The target is a PadR family transcriptional regulator from the DPANN group, or possibly one domain of it: MANKRGRVVGSLIRDNVVELLYFMEKSHAYEIAKTYKKVFGPISIRSVYYNLKKGQELGIFEVKEIQKVEGNFSWGSTAQRICYGLTDKAEPKINPKLKDIITKARSN

The starting binder is a nanobody of 114 residues: DVQLQESGGGLVQAGGSLRLSCAASGSISSFIEVGWWRQAPGKEREFVARIIDGSPPDLADSVKGRFTISIDSAENTLALQMNRLKPEDTAVYYCFAIGDLLYWGQGTQVTVSS

Computed backbone of the complex, before any changes:
Amino acid sequence: MANKRGRVVGSLIRDNVVELLYFMEKSHAYEIAKTYKKVFGPISIRSVYYNLKKGQELGIFEVKEIQKVEGNFSWGSTAQRICYGLTDKAEPKINPKLKDIITKARSN
Amino acid sequence: DVQLQESGGGLVQAGGSLRLSCAASGSISSFIEVGWWRQAPGKEREFVARIIDGSPPDLADSVKGRFTISIDSAENTLALQMNRLKPEDTAVYYCFAIGDLLYWGQGTQVTVSS
């Protein structure tokens, strides 16, 4: 079993991200990581980002929205917030007790 | 706010080389993903190359074997070495970095003449 095994380790984290996005509908990587920590326990932003990219490759996540972000961007720089959501190929478990937990985690 | 600035673009003959650099106002190594997209006139942006923390560089098929992407930690820059340039490589090249947001530079023009 490989260290970065695609199904076993990444599947658990990716399954949790699927559940988060099911109830959150769409979100960006930073908010996903913040909510994940409150609901499921410790995670790095890099691990969330990796699973979002892997999930896009597998066709279970997609970009739902790209938001232009206002800020002090000299030299013509710009910034965007990438919001991810589920595709119809995602298989959320739809655990009803997670809805309340996720809602509380987001409002903190 | 993070700011990115590309440099190194210009006019070059087909078969020639150019090296693009992207300077960042923050530490380039702190980003999860950095890389380059390009946009030819009348076309949508096209992926060129990226470095994701913990992974080998990833390059578009159209540039594999000709382009190399690297981070220069000492200069705090992202570089794109472009060899064996073709007229089809003519585009505005944009540096990007992903951290809390997706940041884009202003772009630098690369023109490859036949």
């Amino acid at each position: 079993m490989a260290n970065k095994r695609g199904r076993v380790v990444g599947s658990l984290i990716r399954d949790n991200v699927v559940e988060l996005l099911y109830f959150m509908e769409k979100s960006h990587a930073y908010e996903i990581a913040k909510t994940y920590k409150k609901v499921f326990g410790p995670i790095s932003i890099r691990s969330v980002y990796y699973n979002l990219k892997k999930g896009q490759e597998l066709g279970i996540f997609e970009v739902k929205e790209i938001q232009k972000v206002e800020g002090n961007f000299s030299w013509g720089s710009t910034a965007q917030r990438i919001c991810y959501g589920l595709t119809d190929k995602a298989e959320p478990k739809i655990n009803p007790k997670l809805k309340d937990i996720i809602t509380k985690a987001r409002s903190n | 706010d993070v700011q990115l600035q590309e440099s190194g673009g210009g006019l070059v003959q087909a078969g020639g080389s150019l090296r693009l650099s992207c300077a960042a106002s923050g530490s380039i190594s702190s980003f999860i993903e950095v890389g380059w997209w390009r946009q030819a006139p009348g076309k949508e942006r096209e992926f060129v190359a990226r470095i994701i923390d913990g992974s080998p560089p990833d390059l578009a098929d159209s540039v594999k074997g000709r382009f190399t992407i690297s981070i220069d930690s000492a200069e705090n820059t992202l570089a794109l070495q472009m060899n064996r340039l073709k007229p089809e490589d003519t585009a505005v090249y944009y540096c990007f970095a992903i951290g809390d947001l997706l940041y884009w530079g202003q772009g630098t023009q690369v023109t490859v003449s036949s």

The site has a helical face, which carries target Tyr30, Ile45, Arg46, Tyr49, Tyr50 and Lys53, and a loop around target Phe73 and Trp75 that leads into the strand from Thr78 to Ile82. The nanobody's CDR1 and CDR2 meet the helical face. Its CDR3 residue Leu102 and framework residue Trp104 pair with the strand, backbone to backbone, while its N-terminus lies against the loop.

Residues are numbered sequentially along each chain, not by an antibody scheme. All structures and outcomes here are computed predictions that no measurement has verified. Each trial mutates the parent, meaning the best design up to that point.

In trial 1, the Ser29→Gly + Ile32→Leu + Leu102→Met variant is predicted to bind the target far better than the starting design. In CDR1, Leu32 keeps the contacts with target Ile45 and Tyr49 and also reaches Arg46, which now hydrogen-bonds to the binder backbone at Gly29 and Phe31. Binder Ile52 gains packing against target Lys53. In CDR3, Met102 keeps the strand pairing and touches target Ile82, but no longer packs against Gln80. A closer fit around Arg46 may explain the gain, though no mutation is isolated. All three are carried forward.

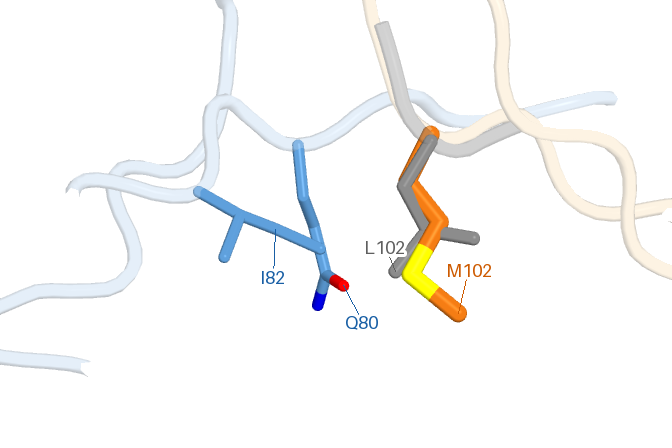
Leu102→Met beside target Gln80 and Ile82, with the old side chain in gray, the new one in orange and target residues in blue. Throughout, dashed lines are the polar contacts of just the one model drawn; only those that persist from model to model count as bonds in the text.

For the Ser30→Ile + Leu32→Phe variant of trial 2, the interface is predicted to be weaker than the parent's. Binder Ser30 makes a backbone hydrogen bond to target Arg46, whereas Ile30 only grazes that residue. Phe32 meets the same target residues as leucine. The lost bond or the added bulk could be responsible, and the parent stays.

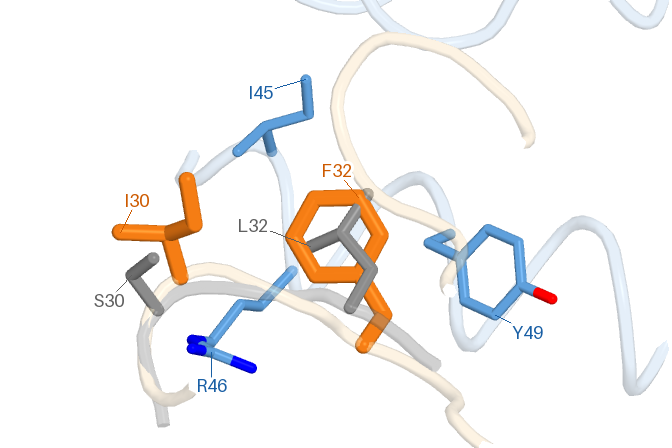
Ser30→Ile + Leu32→Phe with target Ile45, Arg46 and Tyr49.

Trial 3 examines Leu32→Ile + Met102→Asp, and the computed result is a large loss in binding. The variant has no reliable pose, so its contacts cannot be read. It returns a β-branched side chain to the patch formed by target Ile45, Arg46 and Tyr49, and puts a charge beside target Ile82. This trial alone cannot separate the two effects.

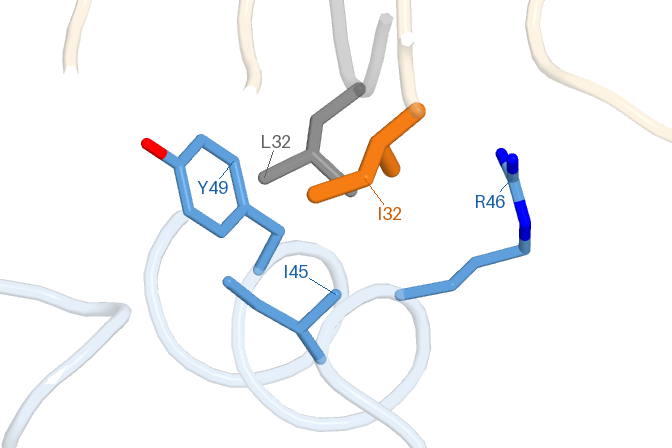
Leu32→Ile with target Ile45, Arg46 and Tyr49.

Next to the parent, the Asp53→Glu + Ser55→Gly + Leu101→Ile variant of trial 4 is expected to bind far worse. In CDR2, Glu53 preserves the salt bridge to target Arg46, and Gly55 gives up only a faint contact with target Tyr50. In CDR3, Ile101 still touches target Val69, Ala79 and Arg81, while packing against Gln80 passes to binder Met102. These small shifts do not explain so large a loss.

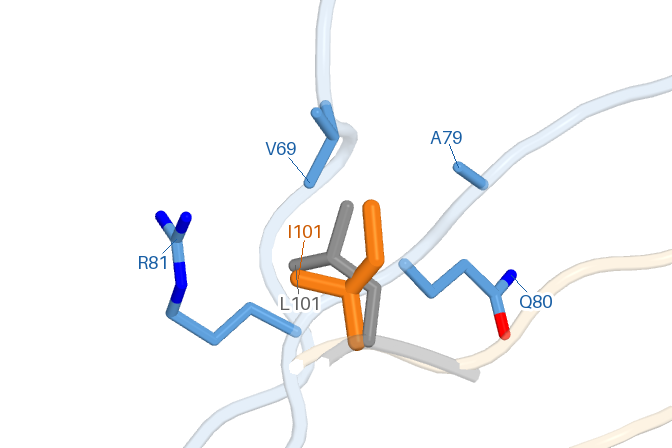
Leu101→Ile among target Val69, Ala79, Gln80 and Arg81.

For Phe31→Tyr + Arg50→Ile + Tyr103→Arg, in trial 5, the modelled interface is far weaker, and no dependable pose emerges. Replacing binder Arg50 removes a like charge near target Lys53, but any benefit is hidden. Binder Tyr103 rests against target Phe73 and Ala79, a nonpolar surface that may suit arginine poorly, although the other mutations could also contribute.

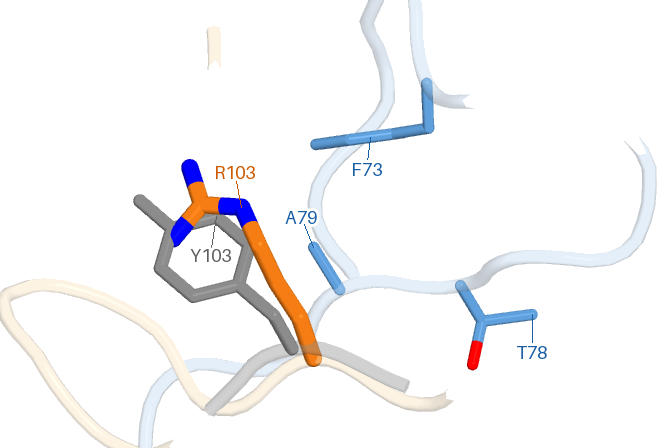
Tyr103→Arg near target Phe73, Thr78 and Ala79.

Trial 6 tests Ser55→Gly + Ile98→Phe, and the prediction is a large loss relative to the parent. The binder cannot be placed with confidence. Its Ile98 lies against target Tyr49, where a phenyl ring may be too bulky. Gly55, which could loosen CDR2, has now appeared in two losing variants and is also suspect.

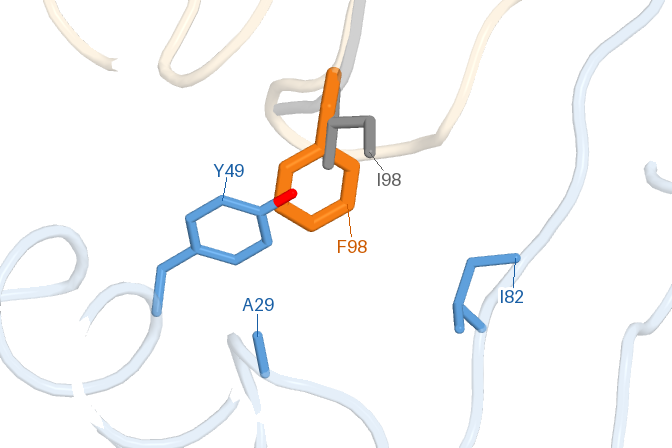
Ile98→Phe with target Ala29, Tyr49 and Ile82.

Compared with the parent, the Asp53→Trp + Ile98→Val + Tyr103→Ile variant of trial 7 is predicted to bind better. Trp53 lies against target Arg46 without the former salt bridge, and an indole is generally a good partner for arginine. Val98 still touches target Tyr49. Ile103 keeps target Ala79 but leaves Phe73, which binder Gln3 now contacts while hydrogen-bonding to the backbone of target Ser74 and Trp75. Binder Ser30 loses its bond to Arg46, and binder Leu101 loses some packing. The source of the net gain is unclear, and all three mutations enter the parent.

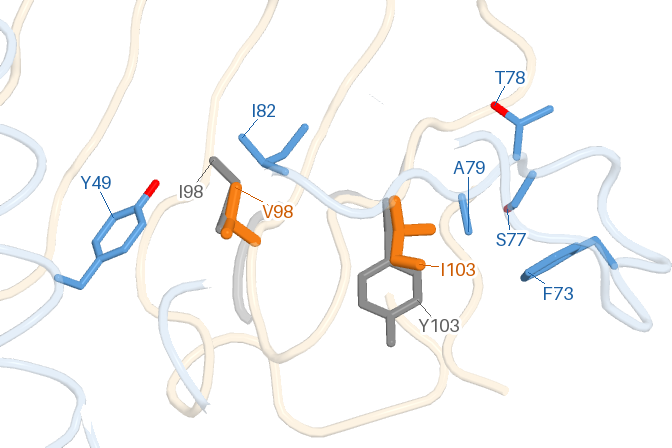
Ile98→Val + Tyr103→Ile with target Tyr49, Phe73, Ala79 and Ile82.

For the Leu32→Ile + Trp53→Asp variant of trial 8, the interface is computed to be far weaker. Asp53 restores the salt bridge to target Arg46, and Ile32 touches the same residues as leucine, but binder Ile52 loses its packing against target Tyr49 and Lys53. Both trials that reintroduce Ile32 fare badly, which suggests that branching close to the backbone disturbs the fit on the helical face.

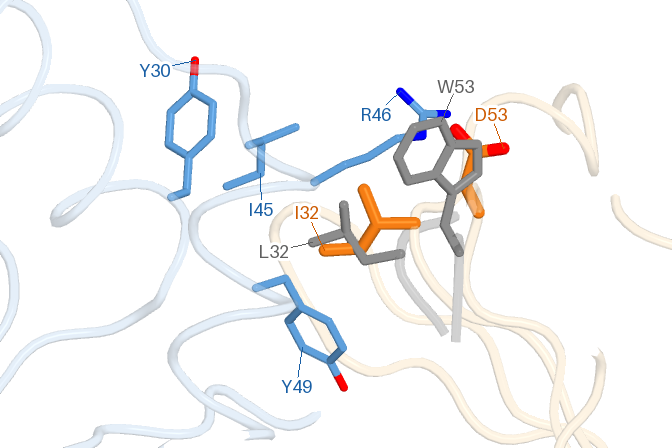
Leu32→Ile + Trp53→Asp with target Tyr30, Ile45, Arg46 and Tyr49.

Trial 9 examines Gly29→Glu + Phe31→Leu + Met102→Asp + Ile103→Tyr, and the predicted result is a gain in binding over the parent. Asp102 keeps the strand pairing, packs against target Gln80 and Ile82, and adds hydrogen bonds to target His28 and the Ile82 backbone. Tyr103 recovers target Phe73, and binder Trp104 gains packing against Gln80. Glu29 and Leu31 both bond to target Arg46 through their backbones, while binder Glu33 loses a salt bridge to target Lys53.

The new polar contacts plausibly help, though the credit is shared. Asp102 is evidently acceptable here, which points toward Ile32 as the problem in trial 3. All four mutations are kept.

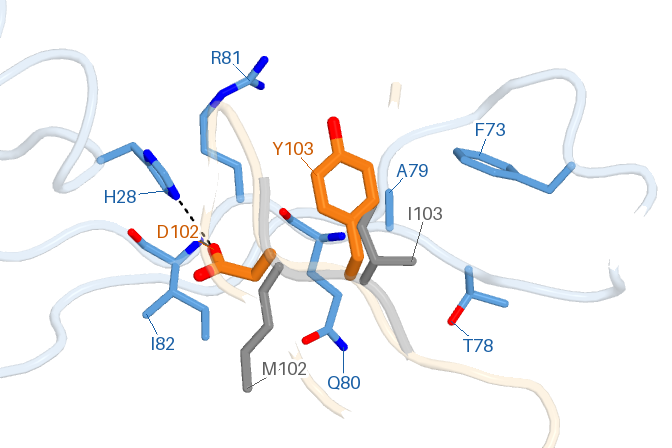
Met102→Asp + Ile103→Tyr with target His28, Phe73 and the strand from Thr78 to Ile82.

Next to the parent, the Ser55→Tyr + Gly99→Gln variant of trial 10 is expected to bind better. Tyr55 meets target Tyr50, as serine does in the parent, but its ring may offer a broader surface. Gln99, like glycine, only brushes target His28 and Tyr30. Elsewhere, binder Leu32 now reaches target Tyr30, and binder Asp58 comes near the like charge of target Glu57. Both mutations are carried forward.

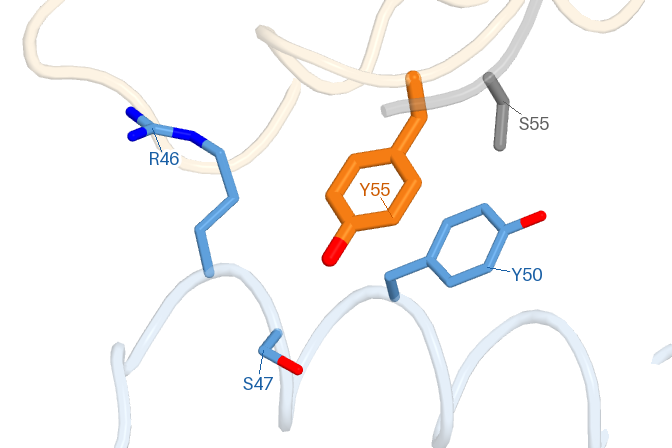
Ser55→Tyr beside target Arg46, Ser47 and Tyr50.

For Leu32→Tyr + Phe96→Leu + Asp102→Glu, in trial 11, predicted binding is far worse, with no trustworthy pose. Tyrosine brings bulk and a hydroxyl to the patch that binder Leu32 fills. Leu96 removes a ring from against target Ile82, and Glu102 lengthens a side chain that already reaches target His28. Any of these could spoil the fit.

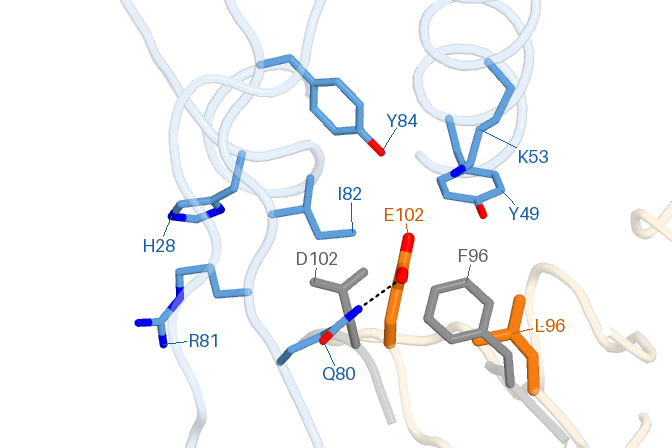
Phe96→Leu + Asp102→Glu with target His28, Tyr49, Gln80 and Ile82.

Trial 12 tests Leu32→Val + Ile52→Tyr, and the computed outcome is a large loss in binding. The shorter Val32 retains target Ile45, Arg46 and Tyr49 but no longer reaches Tyr30. Tyr52 contacts target Tyr49, Tyr50 and Lys53, just as isoleucine does. The result fits a preference for leucine at binder position 32, though crowding by the new ring remains possible.

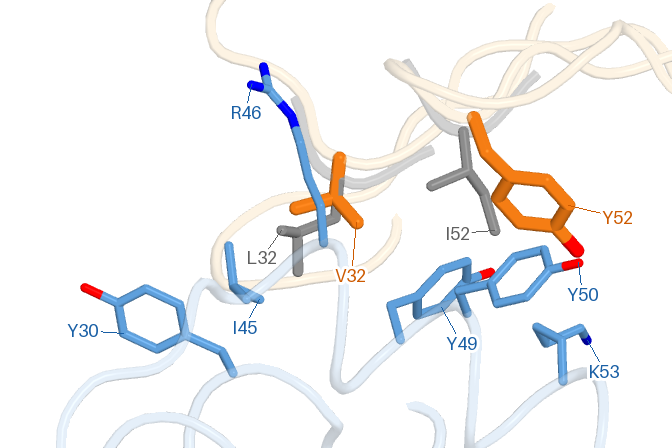
Leu32→Val + Ile52→Tyr with target Tyr30, Ile45, Arg46, Tyr49, Tyr50 and Lys53.

Set against the parent, the Glu29→Leu + Trp53→Asp variant of trial 13 is predicted to bind about equally well. Leu29 keeps the backbone hydrogen bond to target Arg46, and Asp53 lies against that arginine, this time without a salt bridge. Unless the two mutations offset each other, Trp53 is dispensable, which makes Ile32 the likelier cause of the loss in trial 8. The parent is unchanged.

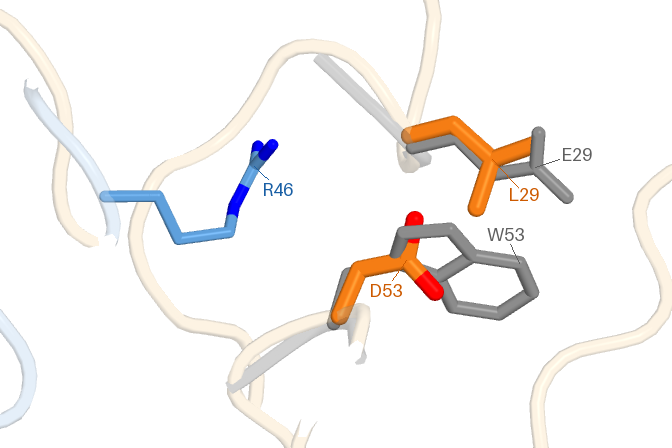
Glu29→Leu + Trp53→Asp around target Arg46.

For the Glu33→Tyr + Ile52→Asn + Leu101→Glu variant of trial 14, the interface is modelled as far weaker, and its geometry is uncertain. In the parent, Glu33 hydrogen-bonds to target Tyr49, Ile52 covers target Tyr49, Tyr50 and Lys53, and Leu101 rests on target Val69 and Arg81. Replacing the carboxylate and making both aliphatic residues polar probably weakens several supports at once.

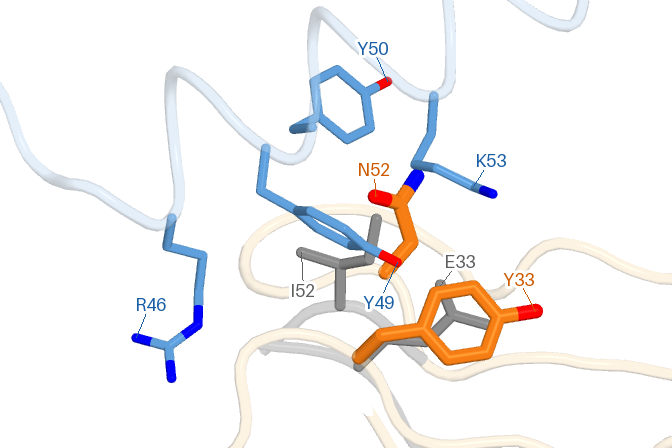
Glu33→Tyr + Ile52→Asn, laid onto the parent's pose, with target Arg46, Tyr49, Tyr50 and Lys53.

Trial 15 examines Trp53→Tyr + Tyr103→Arg, and the prediction is a large loss in binding, without a settled pose. Binder position 53, against target Arg46, has accepted residues as different as tryptophan and aspartate. Suspicion therefore falls on Arg103, which, as in trial 5, brings a charge to target Phe73 and Ala79.

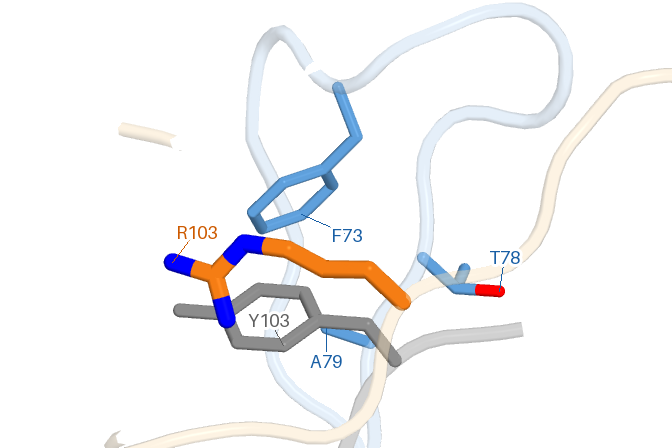
Tyr103→Arg with target Phe73, Thr78 and Ala79.

Relative to the parent, the Leu31→Trp + Gln99→Leu + Asp102→Tyr + Tyr103→Trp variant of trial 16 is expected to bind far worse. Trp31 loses the backbone bond to target Arg46, and Leu99 makes no lasting contact. Tyr102 keeps the strand pairing but trades the bonds to target His28 and Ile82 for others to Tyr49 and Tyr84. Trp103 retains target Phe73 and Ala79, while binder Gln3 shifts from Phe73 and the loop backbone to the side chain of target Ser74. A regained salt bridge between binder Glu33 and target Lys53 apparently cannot compensate.

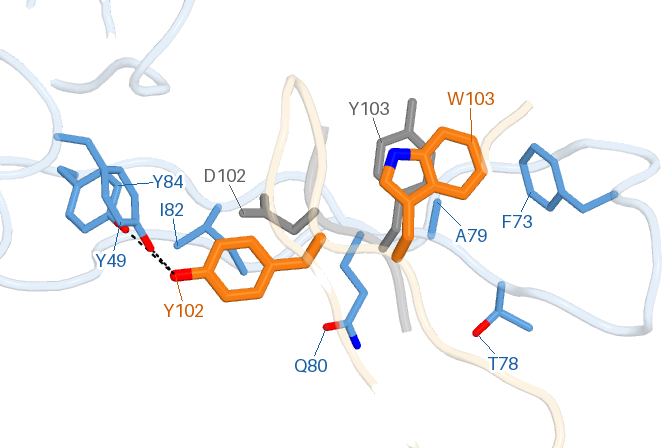
Asp102→Tyr + Tyr103→Trp with target Tyr49, Phe73, Ala79, Gln80, Ile82 and Tyr84.

For Val98→Asp + Asp102→Pro, in trial 17, computed binding is far worse, and no pose is reliable. Asp98 puts a charge where valine packs against target Tyr49. Pro102 has neither a backbone NH nor a carboxylate, so it probably disrupts both the pairing with target Gln80 and the bond to His28.

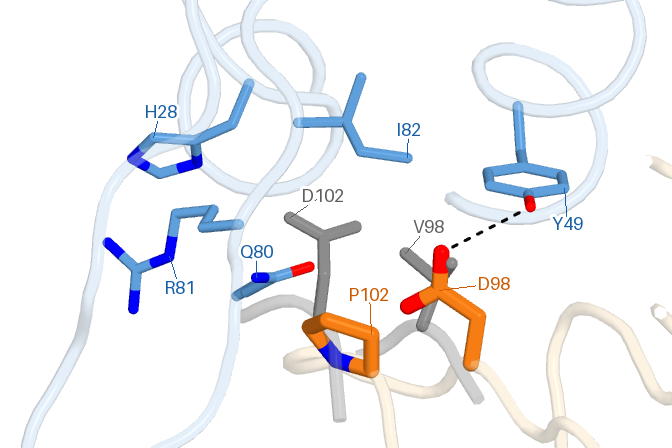
Val98→Asp + Asp102→Pro with target His28, Tyr49, Gln80, Arg81 and Ile82.

Trial 18 tests Glu29→Asn + Asp100→Tyr, and the predicted result is a large loss relative to the parent. Asn29 keeps the backbone bond to target Arg46, and Tyr100 stays against target Tyr30, but binder Trp104 loses a hydrogen bond to target Gln80. Removing two negative charges from a binder facing several basic residues may matter, though the contacts do not fully explain the loss.

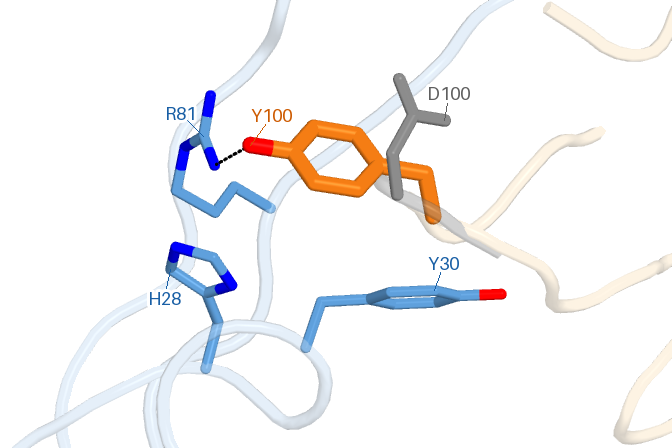
Asp100→Tyr near target His28, Tyr30 and Arg81.

The best design overall comes from trial 10 and is predicted to bind far better than the start. It carries Ser29→Glu + Phe31→Leu + Ile32→Leu + Asp53→Trp + Ser55→Tyr + Ile98→Val + Gly99→Gln + Leu102→Asp.

Its sequence is: DVQLQESGGGLVQAGGSLRLSCAASGSIESLLEVGWWRQAPGKEREFVARIIWGYPPDLADSVKGRFTISIDSAENTLALQMNRLKPEDTAVYYCFAVQDLDYWGQGTQVTVSS

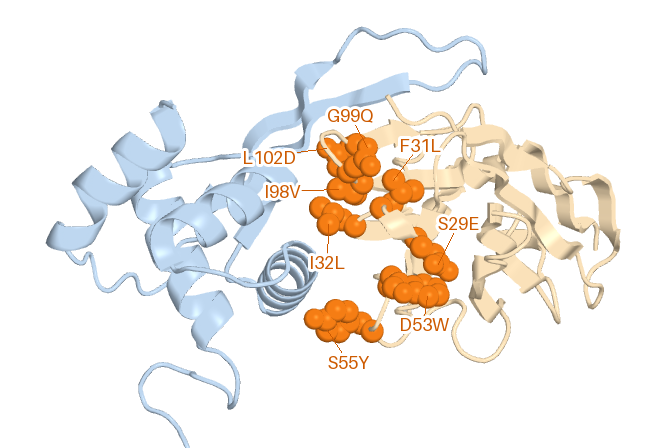
The whole final complex, with the target in pale blue, the binder in pale orange and side chains that differ from the start as orange spheres.

On the helical face, the predictions favor leucine at binder position 32, against target Tyr30, Ile45, Arg46 and Tyr49. Every variant that replaces it with a β-branched or aromatic residue loses, though always alongside other mutations. They also favor a CDR1 backbone that can hydrogen-bond to target Arg46, with binder Glu33, Ile52 and a compact aliphatic residue at 98 around target Tyr49. Tyrosine at binder position 55 appears to suit target Tyr50, while binder positions 29 and 53 accept quite different side chains.

Along the strand and loop, the predictions favor intact backbone pairing from binder positions 102 and 104 to target Gln80 and Thr78, with aspartate at 102 reaching target His28. Binder Leu101 and an uncharged residue at 103, tyrosine or isoleucine, supply packing, and framework Gln3 holds the target loop. Binder Phe96 and Asp100 are worth retaining on more limited evidence. The changes to avoid, all inferred from combined mutations, are arginine at binder position 103, proline or a large ring at 102, a ring or charge at 98, glycine at 55, and polar replacements at 52 and 101.